Q: What is the target, and where does the binder sit?

A: It is elongation factor Ts from Thermus thermophilus. The site combines a methionine-rich patch, polar loops, neighboring strands and a charged N-terminal helix. All structures and binding effects here are predictions, so experiments might disagree.

Q: The target sequence is: MSQTELIKKLREATGAGMMDVKRALEDAGWDEEKAVQLLRERGAMKAAKKADREAREGIIGHYIHHNQRVGVLVELNCETDFVARNELFQNLAKDLAMHIAMMNPRYVSAEEIPAEELEKERQIYIQAALNEGKPQQIAEKIAEGRLKKYLEEVVLLEQPFVKDDKVKVKELIQQAIAKIGENIVVRRFCRFELGA

The starting 94-residue minibinder is: DDAAELARLDAELRELFAEFGRLADPRSTKADLIADYFGEIQRERAAYASRDLSHLSPEERERRRFAESMALKGPIRVLKRIIRQAIEEIRAAQ

The predicted pose of the binder on its target:
């Protein structure tokens, strides 16, 4: 496969810009797998540089399941109304709303979880491991792993994305920030399920 | 290759979905969300299968097949995992 065709392949597969893909391939010695990893790392760094910018524009993404028993609203912020009207941004909001409907997170970020709730979960996992006969130090390590799994269950940004479980929702947003060049934040969401 | 892997994943998903359909309460919200997502994946797969790519260069055709494969494999793997977990929960409650 030519270098030009490999660039186009990775561009279509990853959604990254042509120059970013080319640089990543060059830096990876034209190893496709290494280049994909570099693109992921660089996208996260670009997103980090923009994370402190205020984002007060955006849209309300929505999803109403056709049986009308599940409904989601999500506030996705960006910096300008120009980006708010951008198709990639609007599709991201739509994808996040469907993701929330399917995956039922309770918090946007781990920082939103009350410390009391986290400590309760941790102690439950420790006690369960102690009841299995594990020593205290091992029980605490088991609880750490189970607590990480709890975050992936209840925190939107820590959940595997509903369309690709190799990408967390936070990474999906980082990729959008890297591509669009503005800070993008999920401010809040609500999910209603009839009779829940 | 990619086409064979996609066909295998789709067959596995269809088997899991059929098993889930025999076990689940059809009125549950989770069952309805799973059925809807399954249908969306099958419609997308059918749309890709019906496309005539013979007018494209070999390189363009390969790029489109790869993009199609990525667009389908991810959702298929996710839904398989969701269905396996749902089946496990139903059986554990019995």
């Amino acid at each position: 496969m030519s270098q030009t065709e490999l660039i186009k392949k990775l561009r279509e597969a990853t959604g990254a810009g042509m120059m970013d893909v080319k640089r990543a391939l060059e830096d990876a010695g034209w190893d496709e797998e290494k280049a994909v990893q570099l693109l992921r790392e660089r996208g996260a760094m670009k997103a980090a540089k923009k994370a402190d910018r205020e984002a007060r524009e955006g849209i309300i993404g929505h999803y109403i399941h056709h049986n009308q028993r599940v409904g989601v609203l999500v506030e996705l912020n960006c910096e300008t109304d120009f980006v708010a009207r951008n198709e990639l941004f609007q599709n991201l909001a739509k994808d996040l709303a469907m993701h929330i409907a399917m995956m039922n997170p309770r918090y946007v970020s781990a920082e939103e979880i009350p410390a009391e709730e986290l400590e309760k979960e941790r102690q439950i996992y420790i006690q369960a491991a102690l009841n299995e006969g594990k020593p205290q130090q091992i029980a605490e390590k088991i609880a750490e792993g189970r607590l990480k799994k709890y975050l992936e269950e209840v925190v939107l940004l820590e959940q595997p994305f509903v369309k690709d479980d190799k990408v967390k929702v936070k990474e999906l947003i980082q990729q959008a920030i890297a591509k669009i060049g503005e800070n993008i934040v999920v401010r809040r969401f609500c999910r209603f399920e009839l009779g829940a | 290759d990619d086409a064979a892997e996609l066909a295998r994943l789709d067959a596995e998903l269809r088997e899991l979905f059929a098993e889930f359909g025999r076990l689940a309460d059809p009125r549950s919200t989770k069952a309805d969300l799973i059925a809807d997502y399954f249908g969306e994946i099958q419609r997308e797969r059918a749309a890709y299968a019906s496309r005539d790519l013979s007018h494209l260069s070999p390189e363009e055709r390969e790029r489109r097949r790869f993009a199609e494969s990525m667009a389908l494999k991810g959702p298929i793997r996710v839904l398989k995992r969701i269905i396996r977990q749902a089946i496990e929960e139903i059986r554990a409650a019995q």

Does the binder edit L33S+D36S weaken the interaction?

A: Yes, it is predicted to. In binder helix 2, Leu33 rests against target His65 and Met102, while Asp36 hydrogen-bonds to target His66. Serines probably cover too little of this surface, and the variant has no reliable placement.

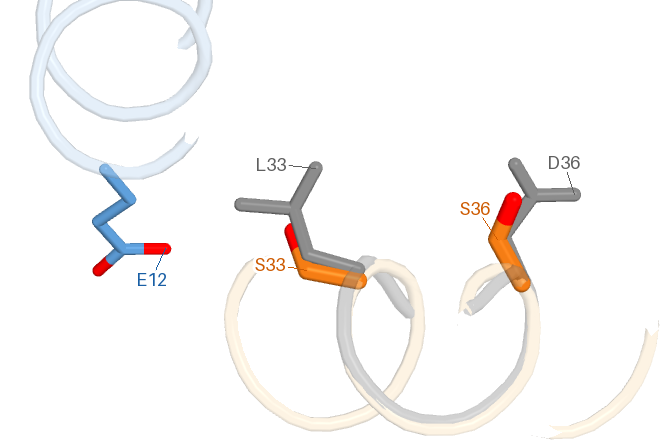
L33S+D36S with target Glu12, the old binder overlaid on the new pose, showing old side chains in gray, new in orange and target residues in blue. Only one of the repeated predictions is pictured each time, with dashes for its possible hydrogen bonds; the text follows the consensus of the predictions, so the two can differ.

Q: How does L33W+V78K change affinity?

A: It probably lowers it, with no dependable pose predicted. Tryptophan may crowd the space that binder Leu33 fills, and lysine may fit poorly where binder Val78 meets target Val162, Asp164 and Asp165.

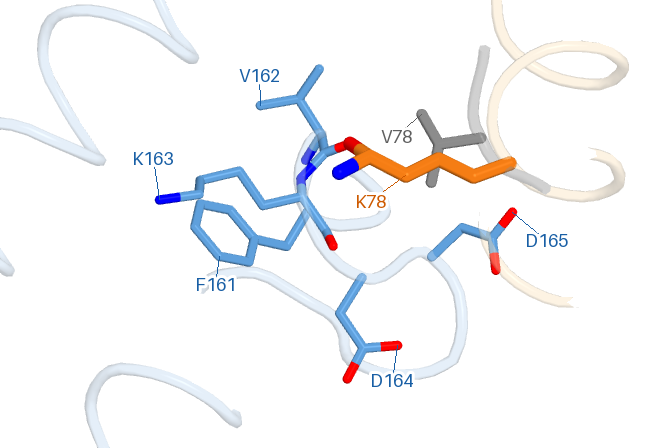
V78K beside the target loop from Phe161 to Asp165.

Q: Is L33Y+F66D likely to hurt the interaction?

A: Yes, weaker binding is expected, and the docking is uncertain. Tyrosine may be too bulky at binder position 33, while aspartate removes the ring that lies against target Lys9 and Ala13.

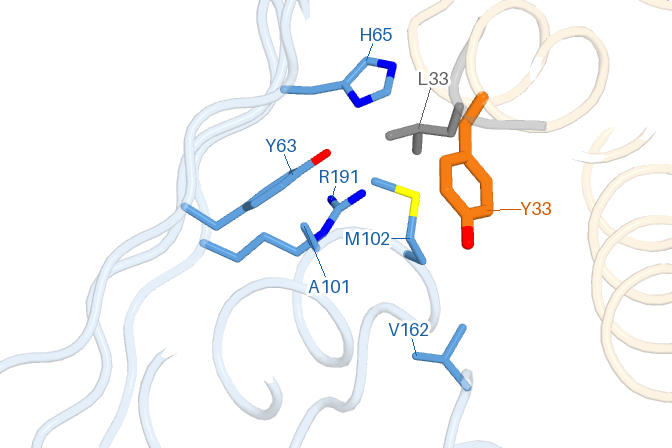
L33Y near target Tyr63, His65 and Met102.

Q: Does Y37T+I82S bind more tightly or more loosely than the running best?

A: More loosely, by prediction, without a settled pose. Binder Tyr37 and Ile82 together cover target Met98, Met102 and Met103, so small polar replacements probably give up hydrophobic burial.

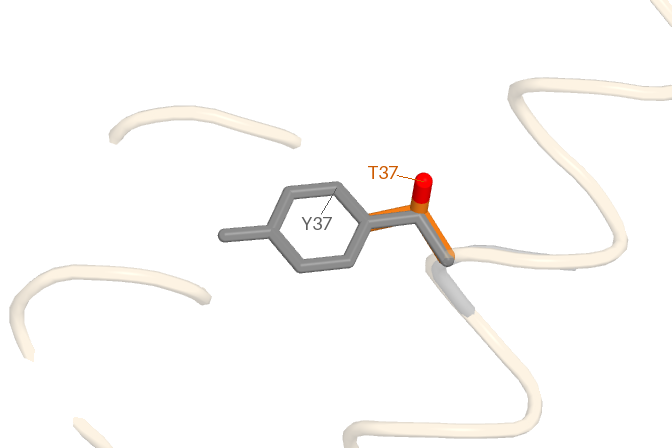
Y37T, with the old binder overlaid on the new pose.

Q: Would D32Q+Y37F help or hurt?

A: Hurt, in the prediction, which leaves the placement unclear. Phenylalanine lacks the hydroxyl for binder Tyr37's hydrogen bond to the target Val162 backbone. Glutamine may also disturb binder Asp32's bonds to target His65 and Asn67.

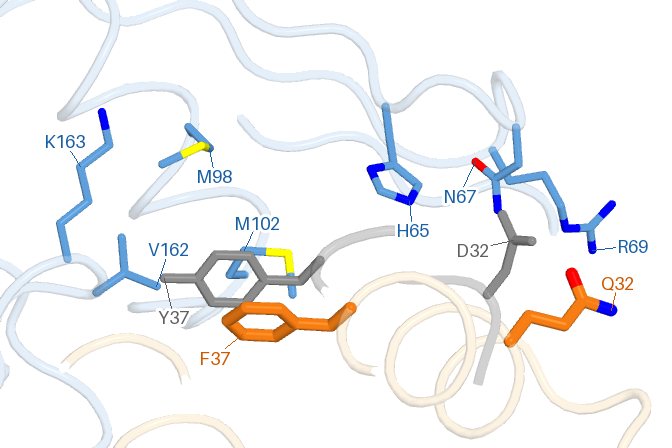
D32Q+Y37F near target His65, Asn67, Met102 and Val162.

Q: Does F66A+P75Y weaken the interaction?

A: Yes, the modelled interaction weakens, with no trustworthy pose. Alanine removes the ring facing the target's N-terminal helix, and tyrosine adds bulk where binder Pro75 meets target Lys163. Either could be responsible.

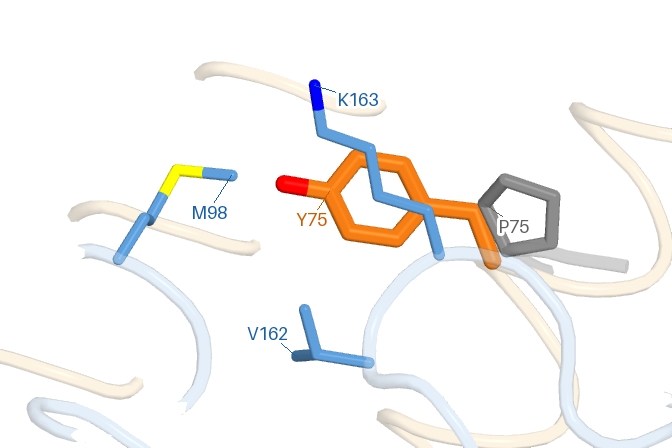
P75Y near target Met98, Val162 and Lys163.

Q: How does E62V+R77Y change affinity?

A: It probably lowers it, and the computed placement is unreliable. Binder Glu62 only grazes target Met1, and binder Arg77 sits near the like-charged target Lys166, so the old contacts don't explain the loss.

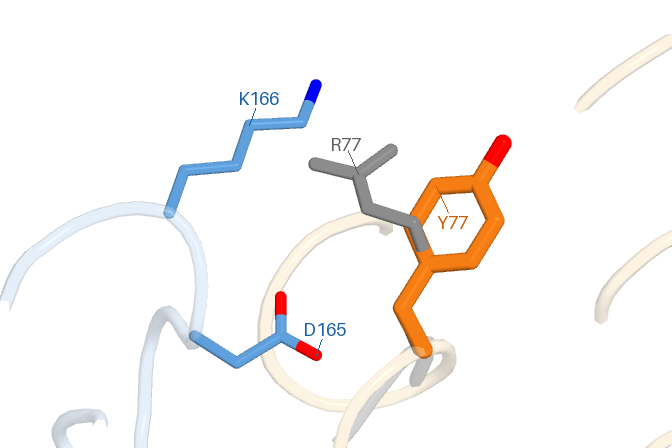
R77Y beside target Asp165 and Lys166.

Q: Is D32Q+E59R+P75Q likely to hurt?

A: Yes, it is predicted to hurt, leaving no clear docking. The original residues touch target His65 and Asn67, Glu5, and Lys163, respectively. Both variants containing D32Q fare worse, hinting that glutamine is too long, though neither isolates it.

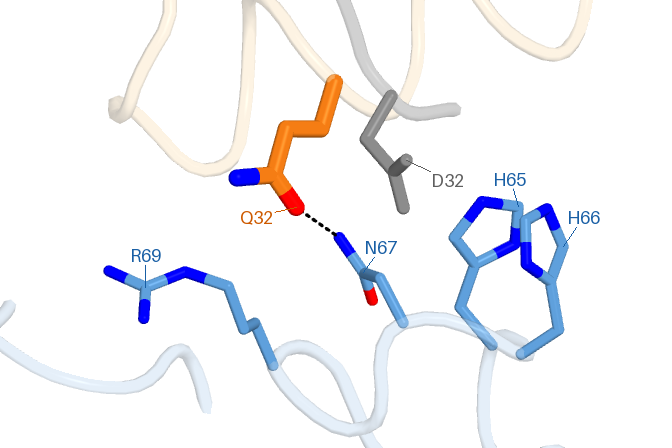
D32Q near target His65, His66, Asn67 and Arg69.

Q: Does D32S+E68D bind more tightly or more loosely than the running best?

A: More tightly, as modelled, so it replaces the starting design as the running best. Binder Ser32 keeps the hydrogen bonds to target His65 and Asn67 and adds one from its backbone to His65, while binder Leu33 gains target Val70. The smaller residue may let the helix settle closer. Binder position 68 makes no lasting contact before or after, but its contribution cannot be excluded.

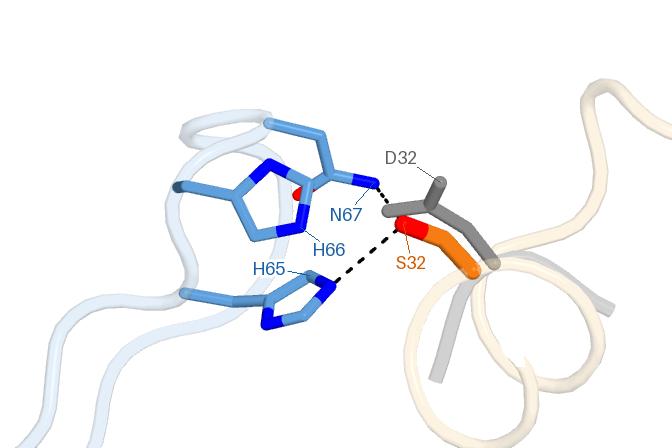
D32S beside target His65, His66 and Asn67.

Q: Would adding G74K+V78S help or hurt?

A: Help, by a large predicted margin, and both edits carry forward. Where glycine only brushed target Lys163, binder Lys74 forms a salt bridge with target Asp164 and a hydrogen bond to the target Ala13 backbone. Binder Ser78 trades some of valine's packing for a hydrogen bond to the target Val162 backbone, which plausibly suits this polar loop. Binder Lys30 and Ile34 also pick up target Met102.

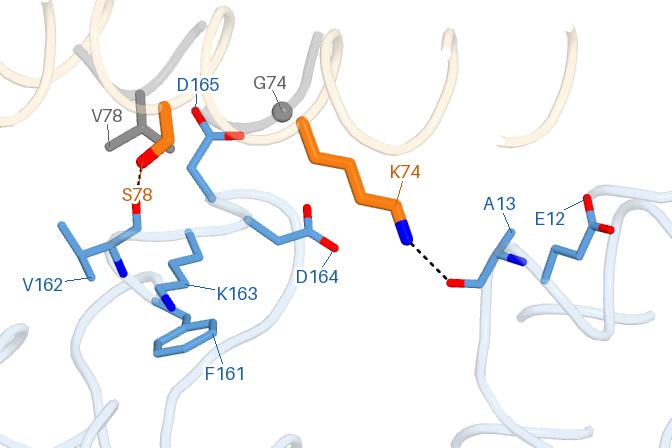
G74K+V78S with target Ala13, Val162, Asp164 and Asp165.

Q: Does T29V+A67I weaken the interaction?

A: Yes, it is expected to. Binder Val29 still lies against target Val70 and Glu193 but loses threonine's hydrogen bond to that glutamate, a plausible cost. Binder position 67 only skims the target with either residue.

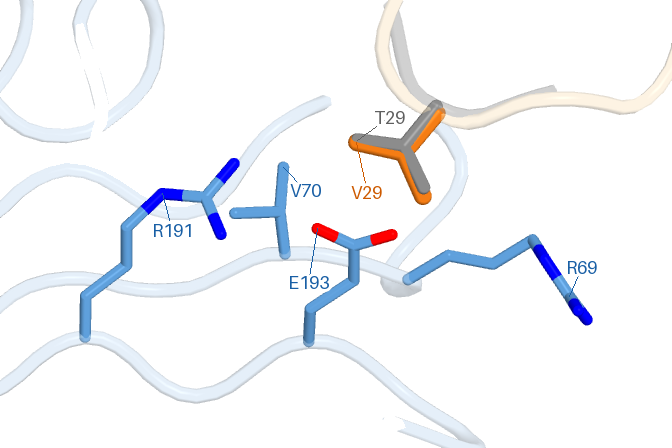
T29V near target Arg69, Val70, Arg191 and Glu193.

Q: How does E59Q+P75M+E89R change affinity?

A: It raises predicted affinity slightly, making this the running best. Binder positions 59 and 89 have no stable contacts before or after, and 75 still just grazes target Lys163. The effect may be indirect: binder Tyr37 regains target Met98, and binder Glu62 forms a salt bridge with target Lys8.

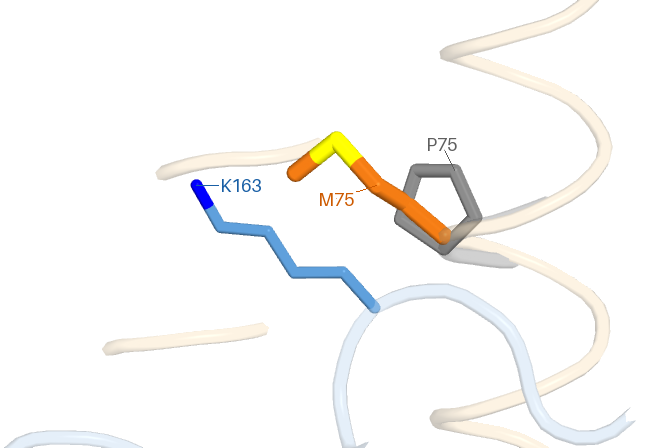
P75M beside target Lys163.

Q: Is L33N+K74N+R81W likely to hurt?

A: Yes, the predicted loss is large, and no reliable pose remains. Binder Leu33 nestles among target His65, Val70, Ala101 and Met102, a mostly nonpolar setting that probably disfavors asparagine. The other edits remove the charge paired with target Asp164 and replace the arginine against target Asp165.

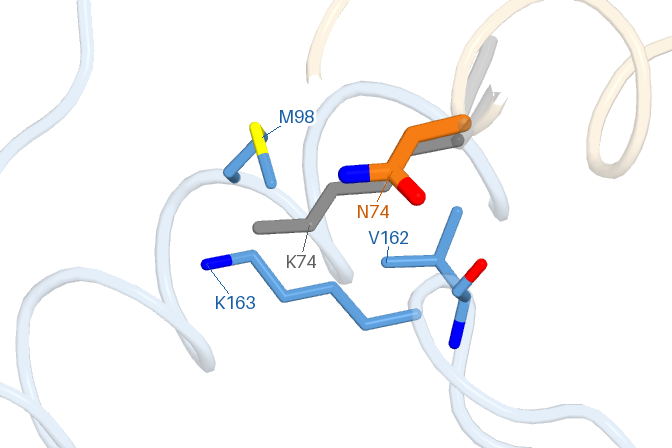
K74N with target Met98, Val162 and Lys163, the old binder overlaid on the new pose.

Q: Does Y37M+F66L+S78A bind more tightly or more loosely than the running best?

A: More loosely, by prediction. Binder Met37 loses target Met98 and the bond to the target Val162 backbone. Binder Leu66 drops the ring's contacts with target Lys8, Lys9 and Glu12. Binder Ala78 lacks the hydroxyl that bonds to the backbone of target Phe161 and Val162. Any of these could matter.

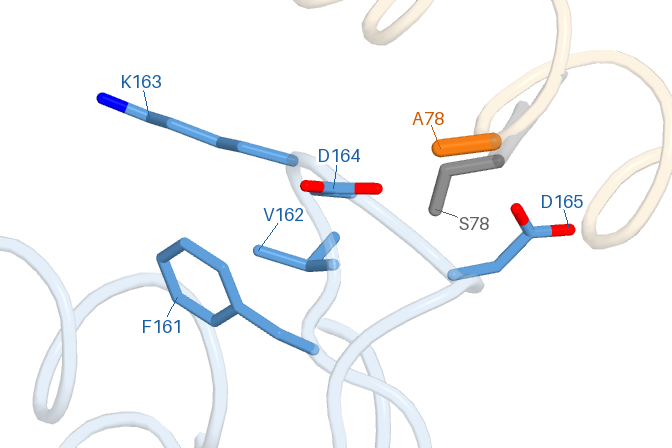
S78A beside the target loop from Phe161 to Asp165.

Q: Would K30R+K74G help or hurt?

A: Neither, really: computed binding is about the same, so the running best stays. Binder Arg30 keeps the bond to the target Met102 backbone, while glycine gives up the links to target Ala13 and Asp164. New contacts from binder Glu40 and Met75 to target Lys163 may compensate. This suggests that V78S mattered more than G74K earlier, without proving it.

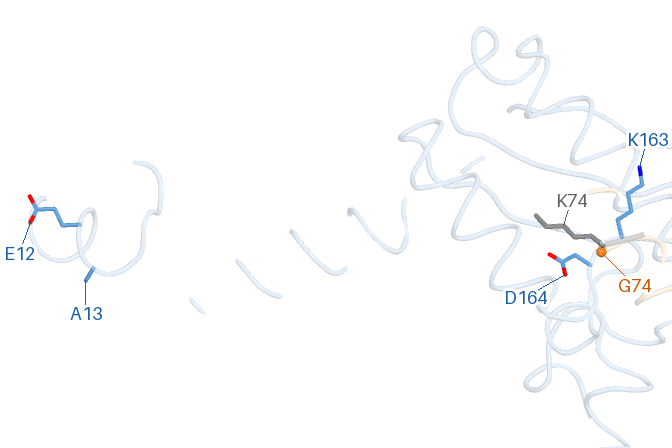
K74G near target Ala13, Lys163 and Asp164.

Q: Does D36S+K74E weaken the interaction?

A: Yes, the modelled interaction weakens. Binder Glu74 puts a negative charge beside target Asp164, and repulsion may cost more than simply losing a salt bridge. Binder Ser36 also scarcely reaches target His65 and His66, which aspartate rests against.

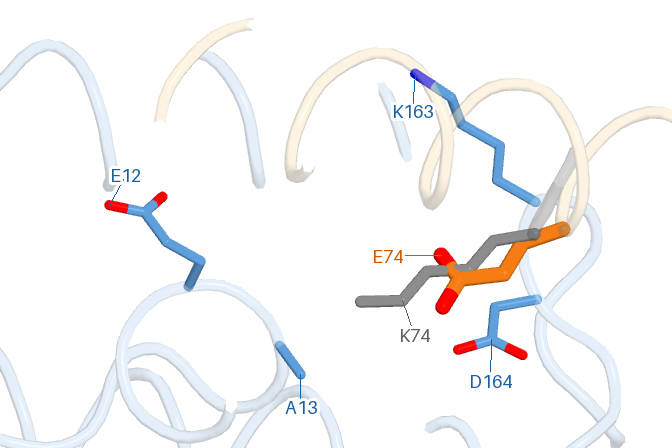
K74E near target Glu12, Ala13 and Asp164.

Q: How does L33D+F66Q change affinity?

A: It lowers predicted affinity greatly, with no convincing placement. Aspartate would bring a charge into binder Leu33's largely hydrophobic niche, and glutamine removes the ring against the target's N-terminal helix.

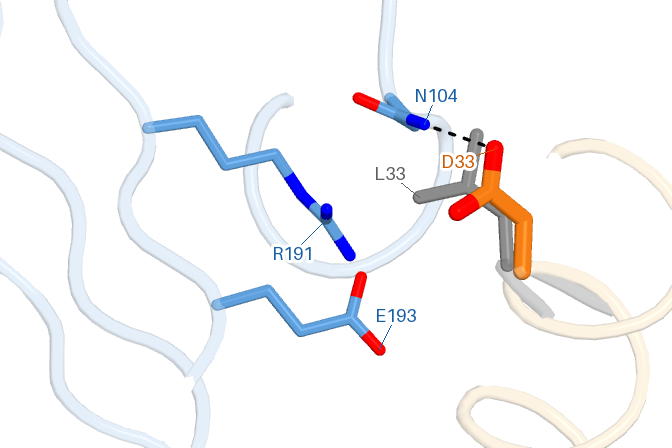
L33D with target Asn104, Arg191 and Glu193, the old binder overlaid on the new pose.

Q: Which design is best overall?

A: The one carrying D32S+E59Q+E68D+G74K+P75M+V78S+E89R, predicted to bind far better than the start: DDAAELARLDAELRELFAEFGRLADPRSTKASLIADYFGEIQRERAAYASRDLSHLSPQERERRRFADSMALKKMIRSLKRIIRQAIERIRAAQ

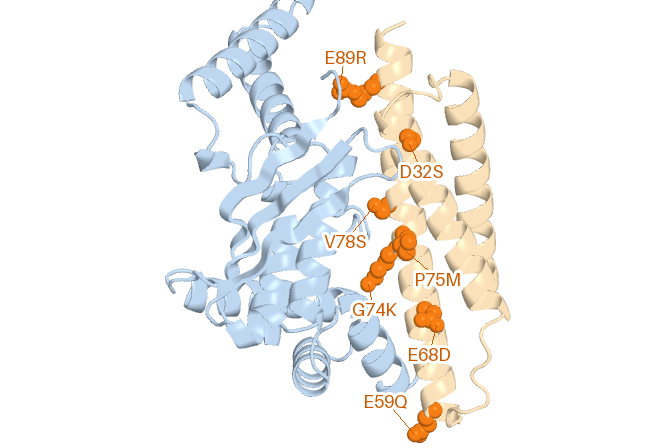
The final complex, with the target pale blue, the binder pale orange and side chains that differ from the start as orange spheres.

Q: What does this target want from a binder?

A: The predictions favor a hydrophobic center, with binder Leu33, Tyr37 and Ile82 around target Met102, plus binder Phe66 against the N-terminal helix. Around it they favor hydroxyl groups: binder Thr29 for target Glu193, binder Ser32 for target His65 and Asn67, and binder Tyr37 and Ser78 for the backbone at target Val162. Binder position 36 does best as aspartate, while 74 accepts lysine or glycine.

They disfavor polar or bulky aromatic residues at binder position 33, losing the rings at 37 or 66, and a negative charge facing target Asp164. Because every variant combines edits, each single-position preference remains an inference.